Tuning an antibody against a putative chaperone

The target is a putative chaperone: MGVLQGLTAMYAITIYYDGTRNFQNIRPEYVEPVKKLAGEEYEDTTILNALNKKYITQQEFDETMAYKEAAAAQPQA

The starting antibody Fv, with each chain numbered sequentially, is: VH: QVQLVQSGAEVKKPGASVKVSCKASGYDLAKLRLHWVRQAPGQGLEWMGYIKADAGMIKYNEKFRGKATMTSDTSASTAYMELSSLRSDDTAVYYCARLATSSGDEDYWGQGTTVTVSS VL: DIVMTQSPSTLSASVGDRVTITCKASQDIEEELAWYQQKPGKAPKLLISDASSLRSGVPSRFSGSGSGTEFTLTISSLQPDDFATYFCQQIATLSITFGQGTKLEIK

Here is the predicted structure of the unmutated complex.
Amino acid sequence: MGVLQGLTAMYAITIYYDGTRNFQNIRPEYVEPVKKLAGEEYEDTTILNALNKKYITQQEFDETMAYKEAAAAQPQA
Amino acid sequence: QVQLVQSGAEVKKPGASVKVSCKASGYDLAKLRLHWVRQAPGQGLEWMGYIKADAGMIKYNEKFRGKATMTSDTSASTAYMELSSLRSDDTAVYYCARLATSSGDEDYWGQGTTVTVSS
Amino acid sequence: DIVMTQSPSTLSASVGDRVTITCKASQDIEEELAWYQQKPGKAPKLLISDASSLRSGVPSRFSGSGSGTEFTLTISSLQPDDFATYFCQQIATLSITFGQGTKLEIK
Repeated sequence: MGVLQGLTAMYAITIYYDGTRNFQNIRPEYVEPVKKLAGEEYEDTTILNALNKKYITQQEFDETMAYKEAAAAQPQA
Repeated sequence: QVQLVQSGAEVKKPGASVKVSCKASGYDLAKLRLHWVRQAPGQGLEWMGYIKADAGMIKYNEKFRGKATMTSDTSASTAYMELSSLRSDDTAVYYCARLATSSGDEDYWGQGTTVTVSS
Repeated sequence: DIVMTQSPSTLSASVGDRVTITCKASQDIEEELAWYQQKPGKAPKLLISDASSLRSGVPSRFSGSGSGTEFTLTISSLQPDDFATYFCQQIATLSITFGQGTKLEIK
């Protein structure tokens, strides 16, 4: 079963903005898609605030930022 | 302990506006994803939208876009929902709430504000 | 939007009965469903989250099950305090939707 796009977005919001979910209480197949979505779509300050509020761990922050850096490195055609 | 205390009942005529307040205590209102939910007499719950002030997020149910306006005064720990151009079918109890999103989370609901629209 | 459809709309039952309320989602929501109880003049109260996770302080006679598009709330032995309206709520998208409610009445 693939991941549901809407639920991925909902998990990202509840983890990074609300702190009402975490990466330990969602289904494992959503963990990397959620980090990827947050890295690609959220501002640096949003992700940093999630770390500072302890909604995500330092490791989860670093992994999210790696997705952001990868997205920023995408070549323009 | 989180508490949400809403303003009192309102009686309005069609065409008027009403502004319902929701005062939060025991939690920083700015960090709270605050939902508004209405319930017409004898009817089910209807989600109107949410505001999360620290993120600058406001989302409306499309049914209420242009009808409802949600705002927040974080210095007063008070959120507001204003309804414009009231009609008789806007008669309902209006709740502010923190809705649960994961196992173990507490939900918190205001006591509700009855808005009656009659000619 | 994800449409949540509850059945039945009204249920008459006696104390001691086993009752089941069904909620159907218009699309796959995995286990992202909550159940609420509401008594007249009161705000709703969360009973179950994640389809089956019973909230602390809720009597063990309440249970939830299901995944995907079909979910049930079961009360194994109905008590006088259980006569209320029950709502399901999906939490799988950014747009929250509720079922239309099931009124549980004393027979």

All structures and outcomes here are computed predictions, untested by experiment.

VH T101, in CDR-H3, rests against target T14 and hydrogen-bonds to target T20 and, through a backbone contact, R21. Does T101D sacrifice binding strength? Yes, predicted strength falls, and the starting design stays as the reference, the best so far. The candidate cannot be placed reliably, so contacts offer no explanation.

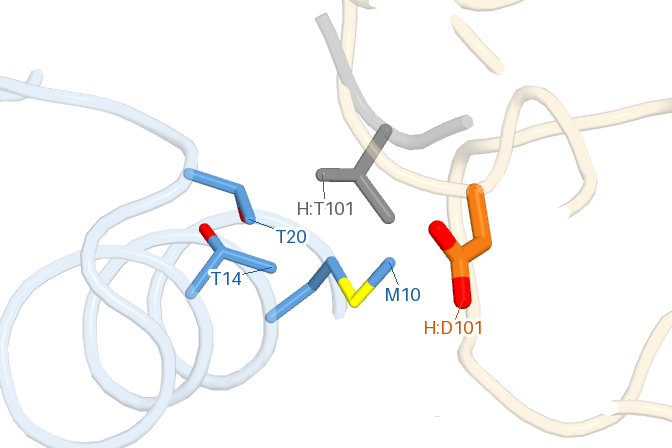
VH T101D near target M10, T14 and T20, with the old side chain gray, the new one orange and target residues blue. Each close-up shows one of several predicted models, with close polar atoms joined by dashes; a bond that most other predictions lack is treated as absent in the text.

Further along that loop, VH G104 has no lasting contact and VH D105 grazes target T20. True or false: G104D+D105Q strengthens binding. True, predicted binding improves, and this becomes the reference. VH Q105 settles against target T20, while VH D104 brushes target T20 and N25. Closer packing may help, but neither mutation can be credited alone.

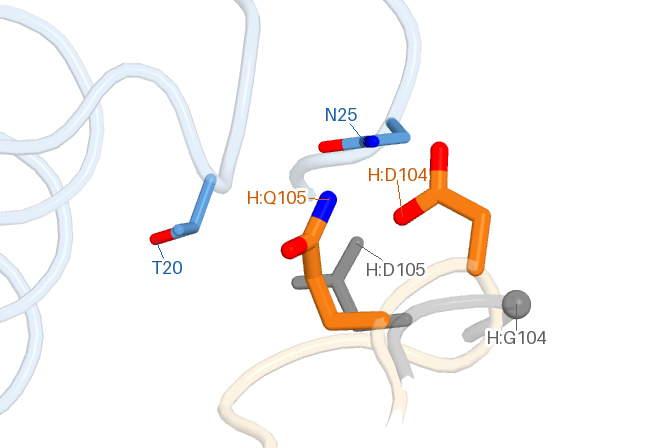
VH G104D+D105Q with target T20 and N25.

VH S102, also in CDR-H3, hydrogen-bonds to the backbone of target T20 and leans on target R21. After S102T, does binding go down? Yes, it is predicted to, so serine stays. Threonine keeps the packing but loses the hydrogen bond, perhaps because its methyl group turns the hydroxyl away. A contact gained between VH M57 and target I13 apparently cannot compensate.

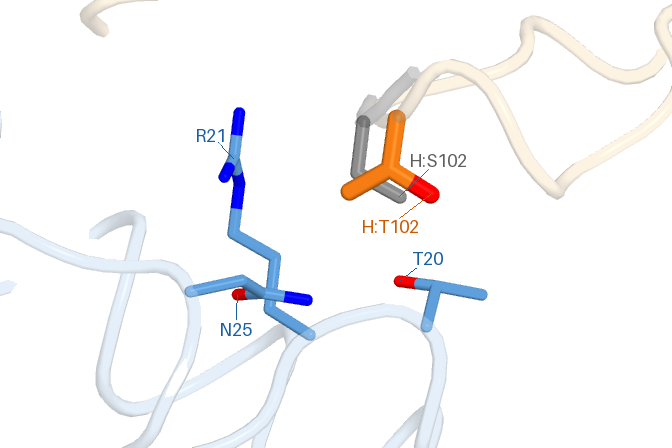
VH S102T with target T20, R21 and N25.

VH K31, in CDR-H1, has no stable partner on the target. Is the binder improved by K31E? It appears so in the prediction, and the candidate becomes the reference. Glutamate forms a salt bridge with target K53, and VH K52 gains a hydrogen bond to the backbone of target Y17. Offering the target's lysine an opposite charge is the likely benefit.

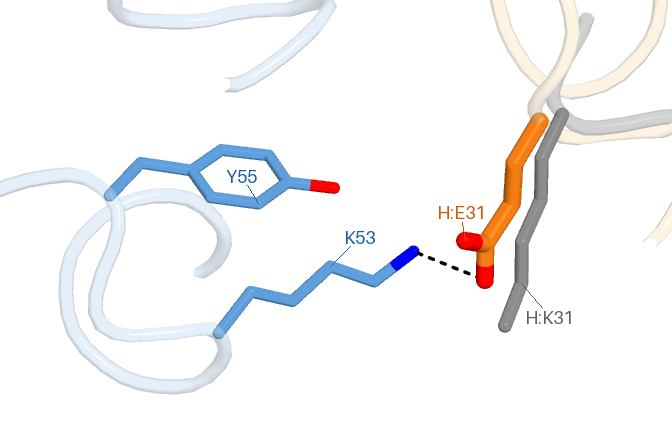
VH K31E with target K53 and Y55.

VH S102 still holds the target's T20 backbone and lies against its R21. What would you expect S102N to do to binding, if anything? Probably nothing: the prediction is about level, and the reference stands. Asparagine, also a hydrogen-bond donor, reproduces serine's contacts, which may be why it is tolerated, although VH T101 loses its bond to target T20.

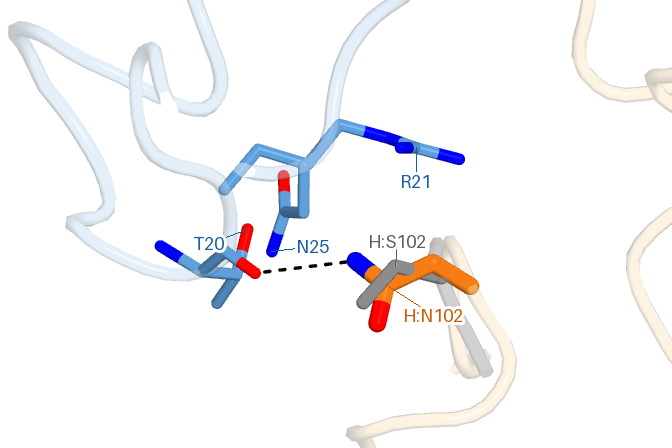
VH S102N with target T20, R21 and N25.

VL I91, in CDR-L3, only skims target M10. Does I91A sacrifice binding strength? No, predicted strength is roughly preserved, though the mutation is not carried forward. Alanine makes the same glancing contact, suggesting that isoleucine's bulk adds little here.

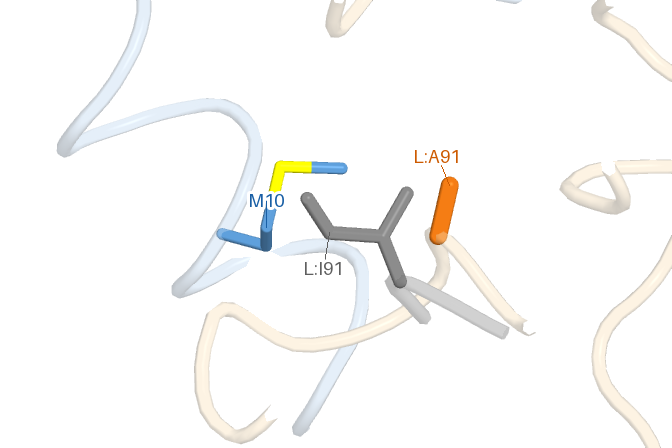
VL I91A with target M10.

VH K52, in CDR-H2, lies along target Y17 and D18, hydrogen-bonding to the former's backbone and forming a salt bridge with the latter. True or false: K52N strengthens binding. False; predicted binding gets far weaker, and lysine stays.

Asparagine manages only a hydrogen bond to target D18, and is probably too short and lacking in charge to stand in. Elsewhere, VH E31 loses its salt bridge to target K53, VH T101 its bond to target T20, and VH S102 its packing against target R21, while VH Q105 gains a bond to the target's T20 backbone.

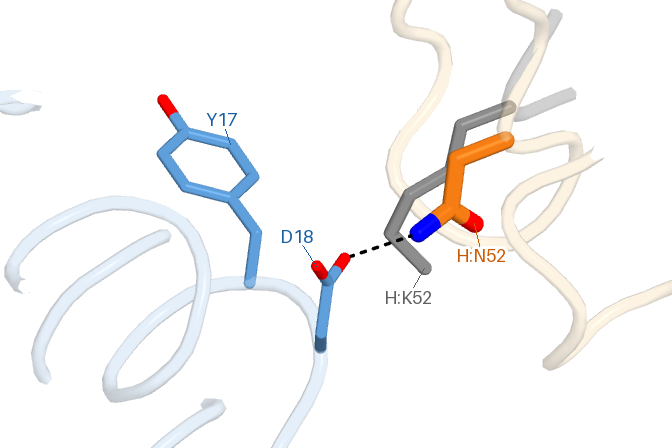
VH K52N with target Y17 and D18.

VH R33, in CDR-H1, also forms a salt bridge with target D18, while VL A92, in CDR-L3, bonds backbone to backbone with target L7. With VH R33H + VL A92M, does binding go down? Yes, predicted binding drops sharply, and the pair is discarded. No trustworthy bound structure emerges. Losing arginine's charge or crowding in a methionine could each hurt, but this candidate cannot separate them.

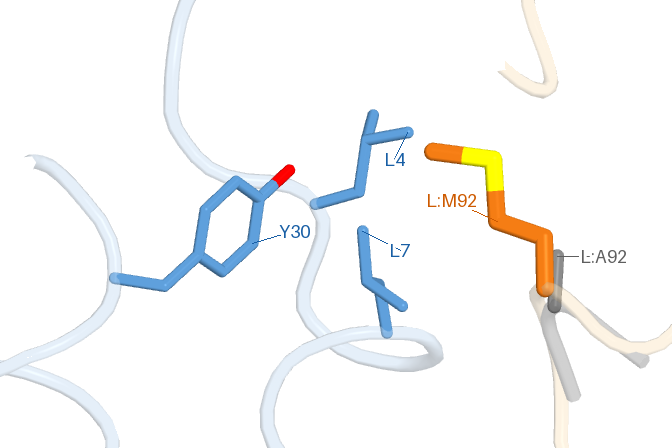
VL A92M with target L4, L7 and Y30.

VH S102 keeps its backbone partner, target T20, and its packing partner, target R21. Is the binder improved by S102T now that VH E31 is present? It appears not; predicted binding worsens, and serine remains. The hydrogen bond disappears again, supporting the idea that a branched side chain fits poorly. VH T101 also comes away from target T14.

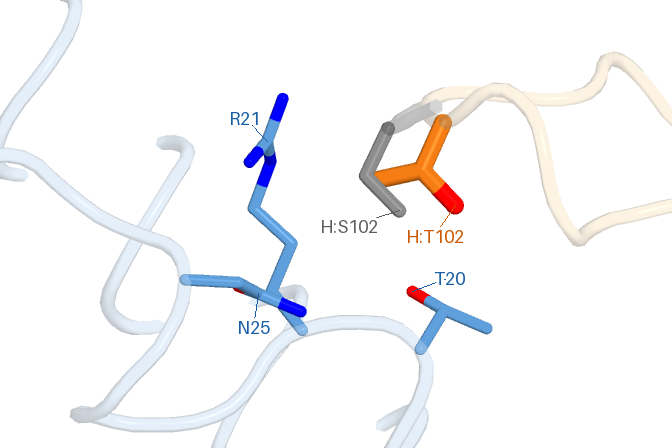
VH S102T beside target T20, R21 and N25.

VL D50, in CDR-L2, forms a salt bridge with target R21. What would you expect D50G to do to binding? Probably strengthen it, according to the prediction, making this the new reference. Glycine has no persistent target contact, so the contacts do not explain the gain. One possibility is that aspartate is redundant, since VL E32 also pairs with target R21.

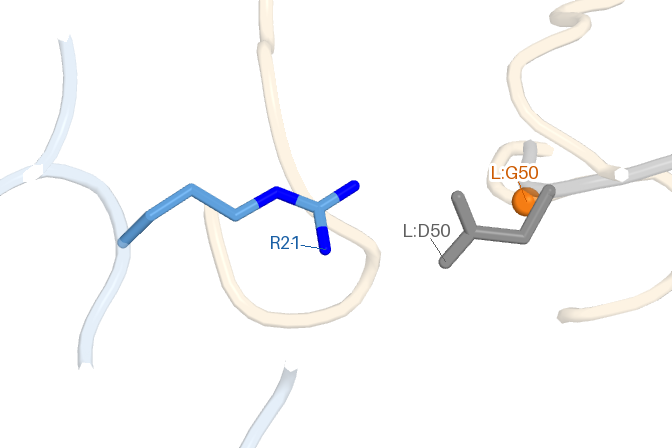
VL D50G with target R21.

VH E31 has its salt bridge to target K53. Does reverting it with E31K sacrifice binding strength? Yes, modelled strength is lost, so glutamate is retained. The restored lysine finds no steady partner, reinforcing the inference that this spot favors a negative charge.

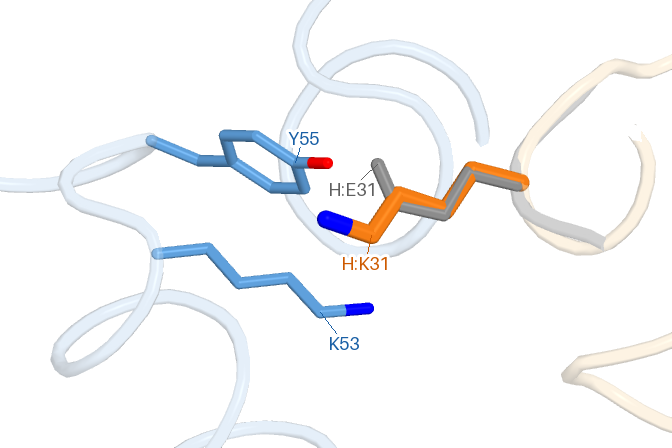
VH E31K with target K53 and Y55.

VH M57, in CDR-H2, sits against target Y17. True or false: M57L strengthens binding. False; computed binding gets weaker, and methionine stays. Leucine touches the same tyrosine, leaving the cause unclear. Flexible, unbranched methionine may simply follow the ring better.

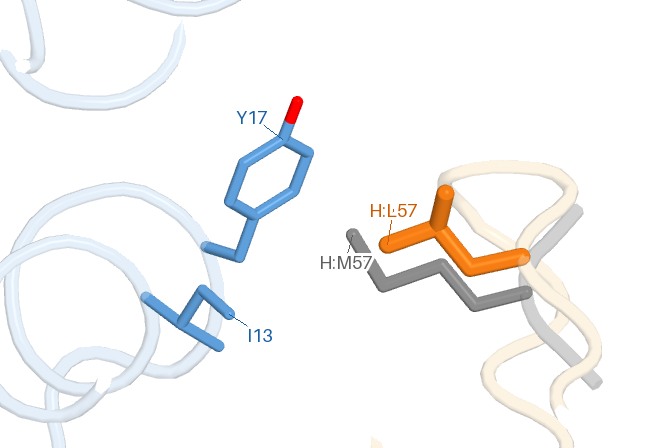
VH M57L with target I13 and Y17.

VL I91 grazes target M10, and VL A92 now only brushes target G6, L7 and M10. After I91A+A92V, does binding go down? Yes, it falls in the prediction, and neither mutation is kept. VL A91 still skims target M10, while VL V92 presses against target G6 and L7. Since I91A alone is neutral in an earlier reference, valine is the likelier cause, perhaps by crowding the target helix.

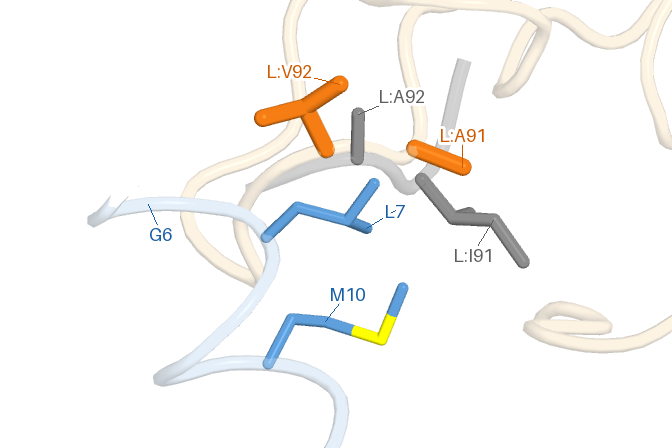
VL I91A+A92V with target G6, L7 and M10.

VH S102 engages target T20 and R21, while VL A92 lightly meets that same helix. Is the binder improved by VH S102N + VL A92V? It appears not; predicted binding worsens, and the reference holds. Asparagine preserves serine's contacts, valine meets target L7, and VL E32 gains packing against target M10. With S102N neutral earlier, suspicion again falls on valine, despite the added contact.

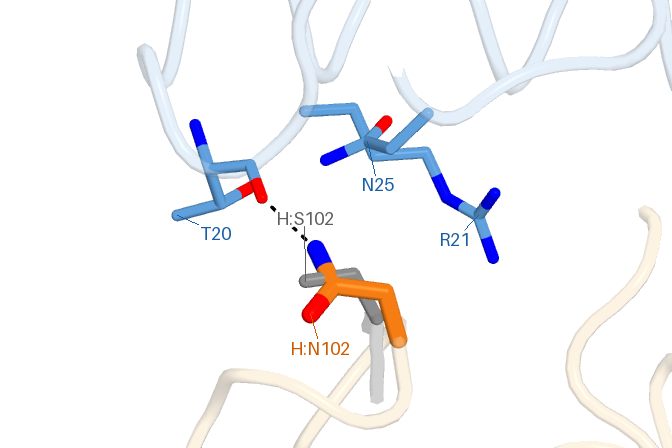
VH S102N beside target T20, R21 and N25.

VL E30, in CDR-L1, nestles among target L4, L7, R27 and Y30, with a salt bridge to the arginine and a hydrogen bond to the tyrosine. What would you expect E30W to do to binding? Probably weaken it greatly, the prediction says, so glutamate stays. Tryptophan retains only packing against target R27, and VH D54 loses its salt bridge to target K53. The large neutral ring likely matches neither the shape nor the charge of this site.

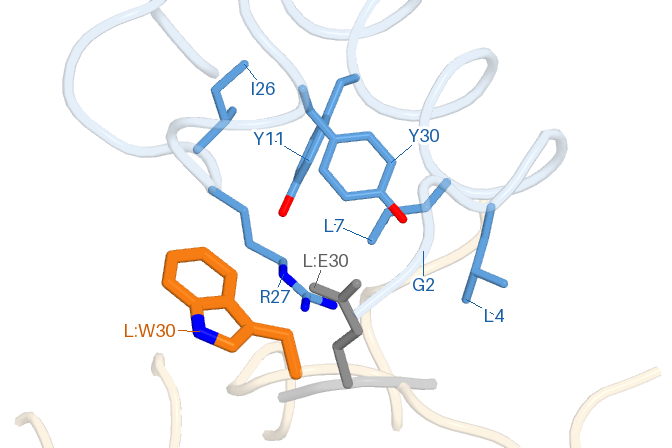
VL E30W with target residues including L4, L7, R27 and Y30.

The best design carries VH K31E+G104D+D105Q and VL D50G. It has a confidently modelled interface and is predicted to bind far better than the start: VH: QVQLVQSGAEVKKPGASVKVSCKASGYDLAELRLHWVRQAPGQGLEWMGYIKADAGMIKYNEKFRGKATMTSDTSASTAYMELSSLRSDDTAVYYCARLATSSDQEDYWGQGTTVTVSS VL: DIVMTQSPSTLSASVGDRVTITCKASQDIEEELAWYQQKPGKAPKLLISGASSLRSGVPSRFSGSGSGTEFTLTISSLQPDDFATYFCQQIATLSITFGQGTKLEIK

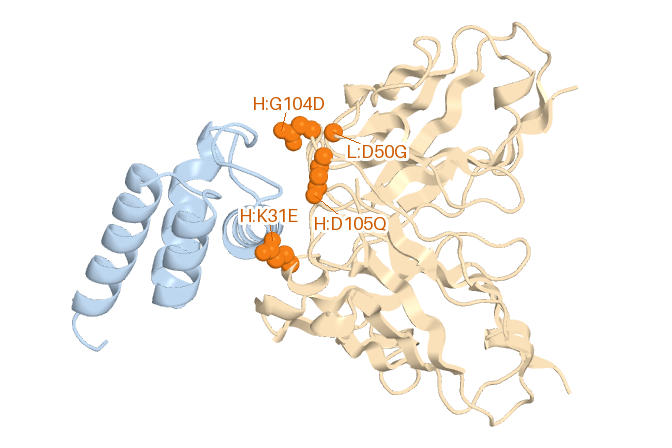
The final complex, with the target pale blue, the binder pale orange and side chains that differ from the start as orange spheres.

Against this target, the predictions favor well-placed complementary charges: acidic VH E31 and D54 for target K53, long basic VH R33 and K52 for target D18, VL E30 for target R27, and VL E32 for target R21. Around the target's T20 and R21, they favor neutral polar side chains: threonine at VH 101, serine or asparagine at VH 102, and glutamine at VH 105, tested only alongside VH D104. Nonpolar packing comes from VH A55 and M57 on target Y17, and from VL L94, never varied, on target M10 and I13.

The predictions argue against shortening VH K52, putting a bulky ring at VL 30 or an acid at VH 101, using threonine at VH 102 or leucine at VH 57, and probably enlarging VL A92. More contact is not always favored: at VL 50, glycine does better than an aspartate that makes a salt bridge.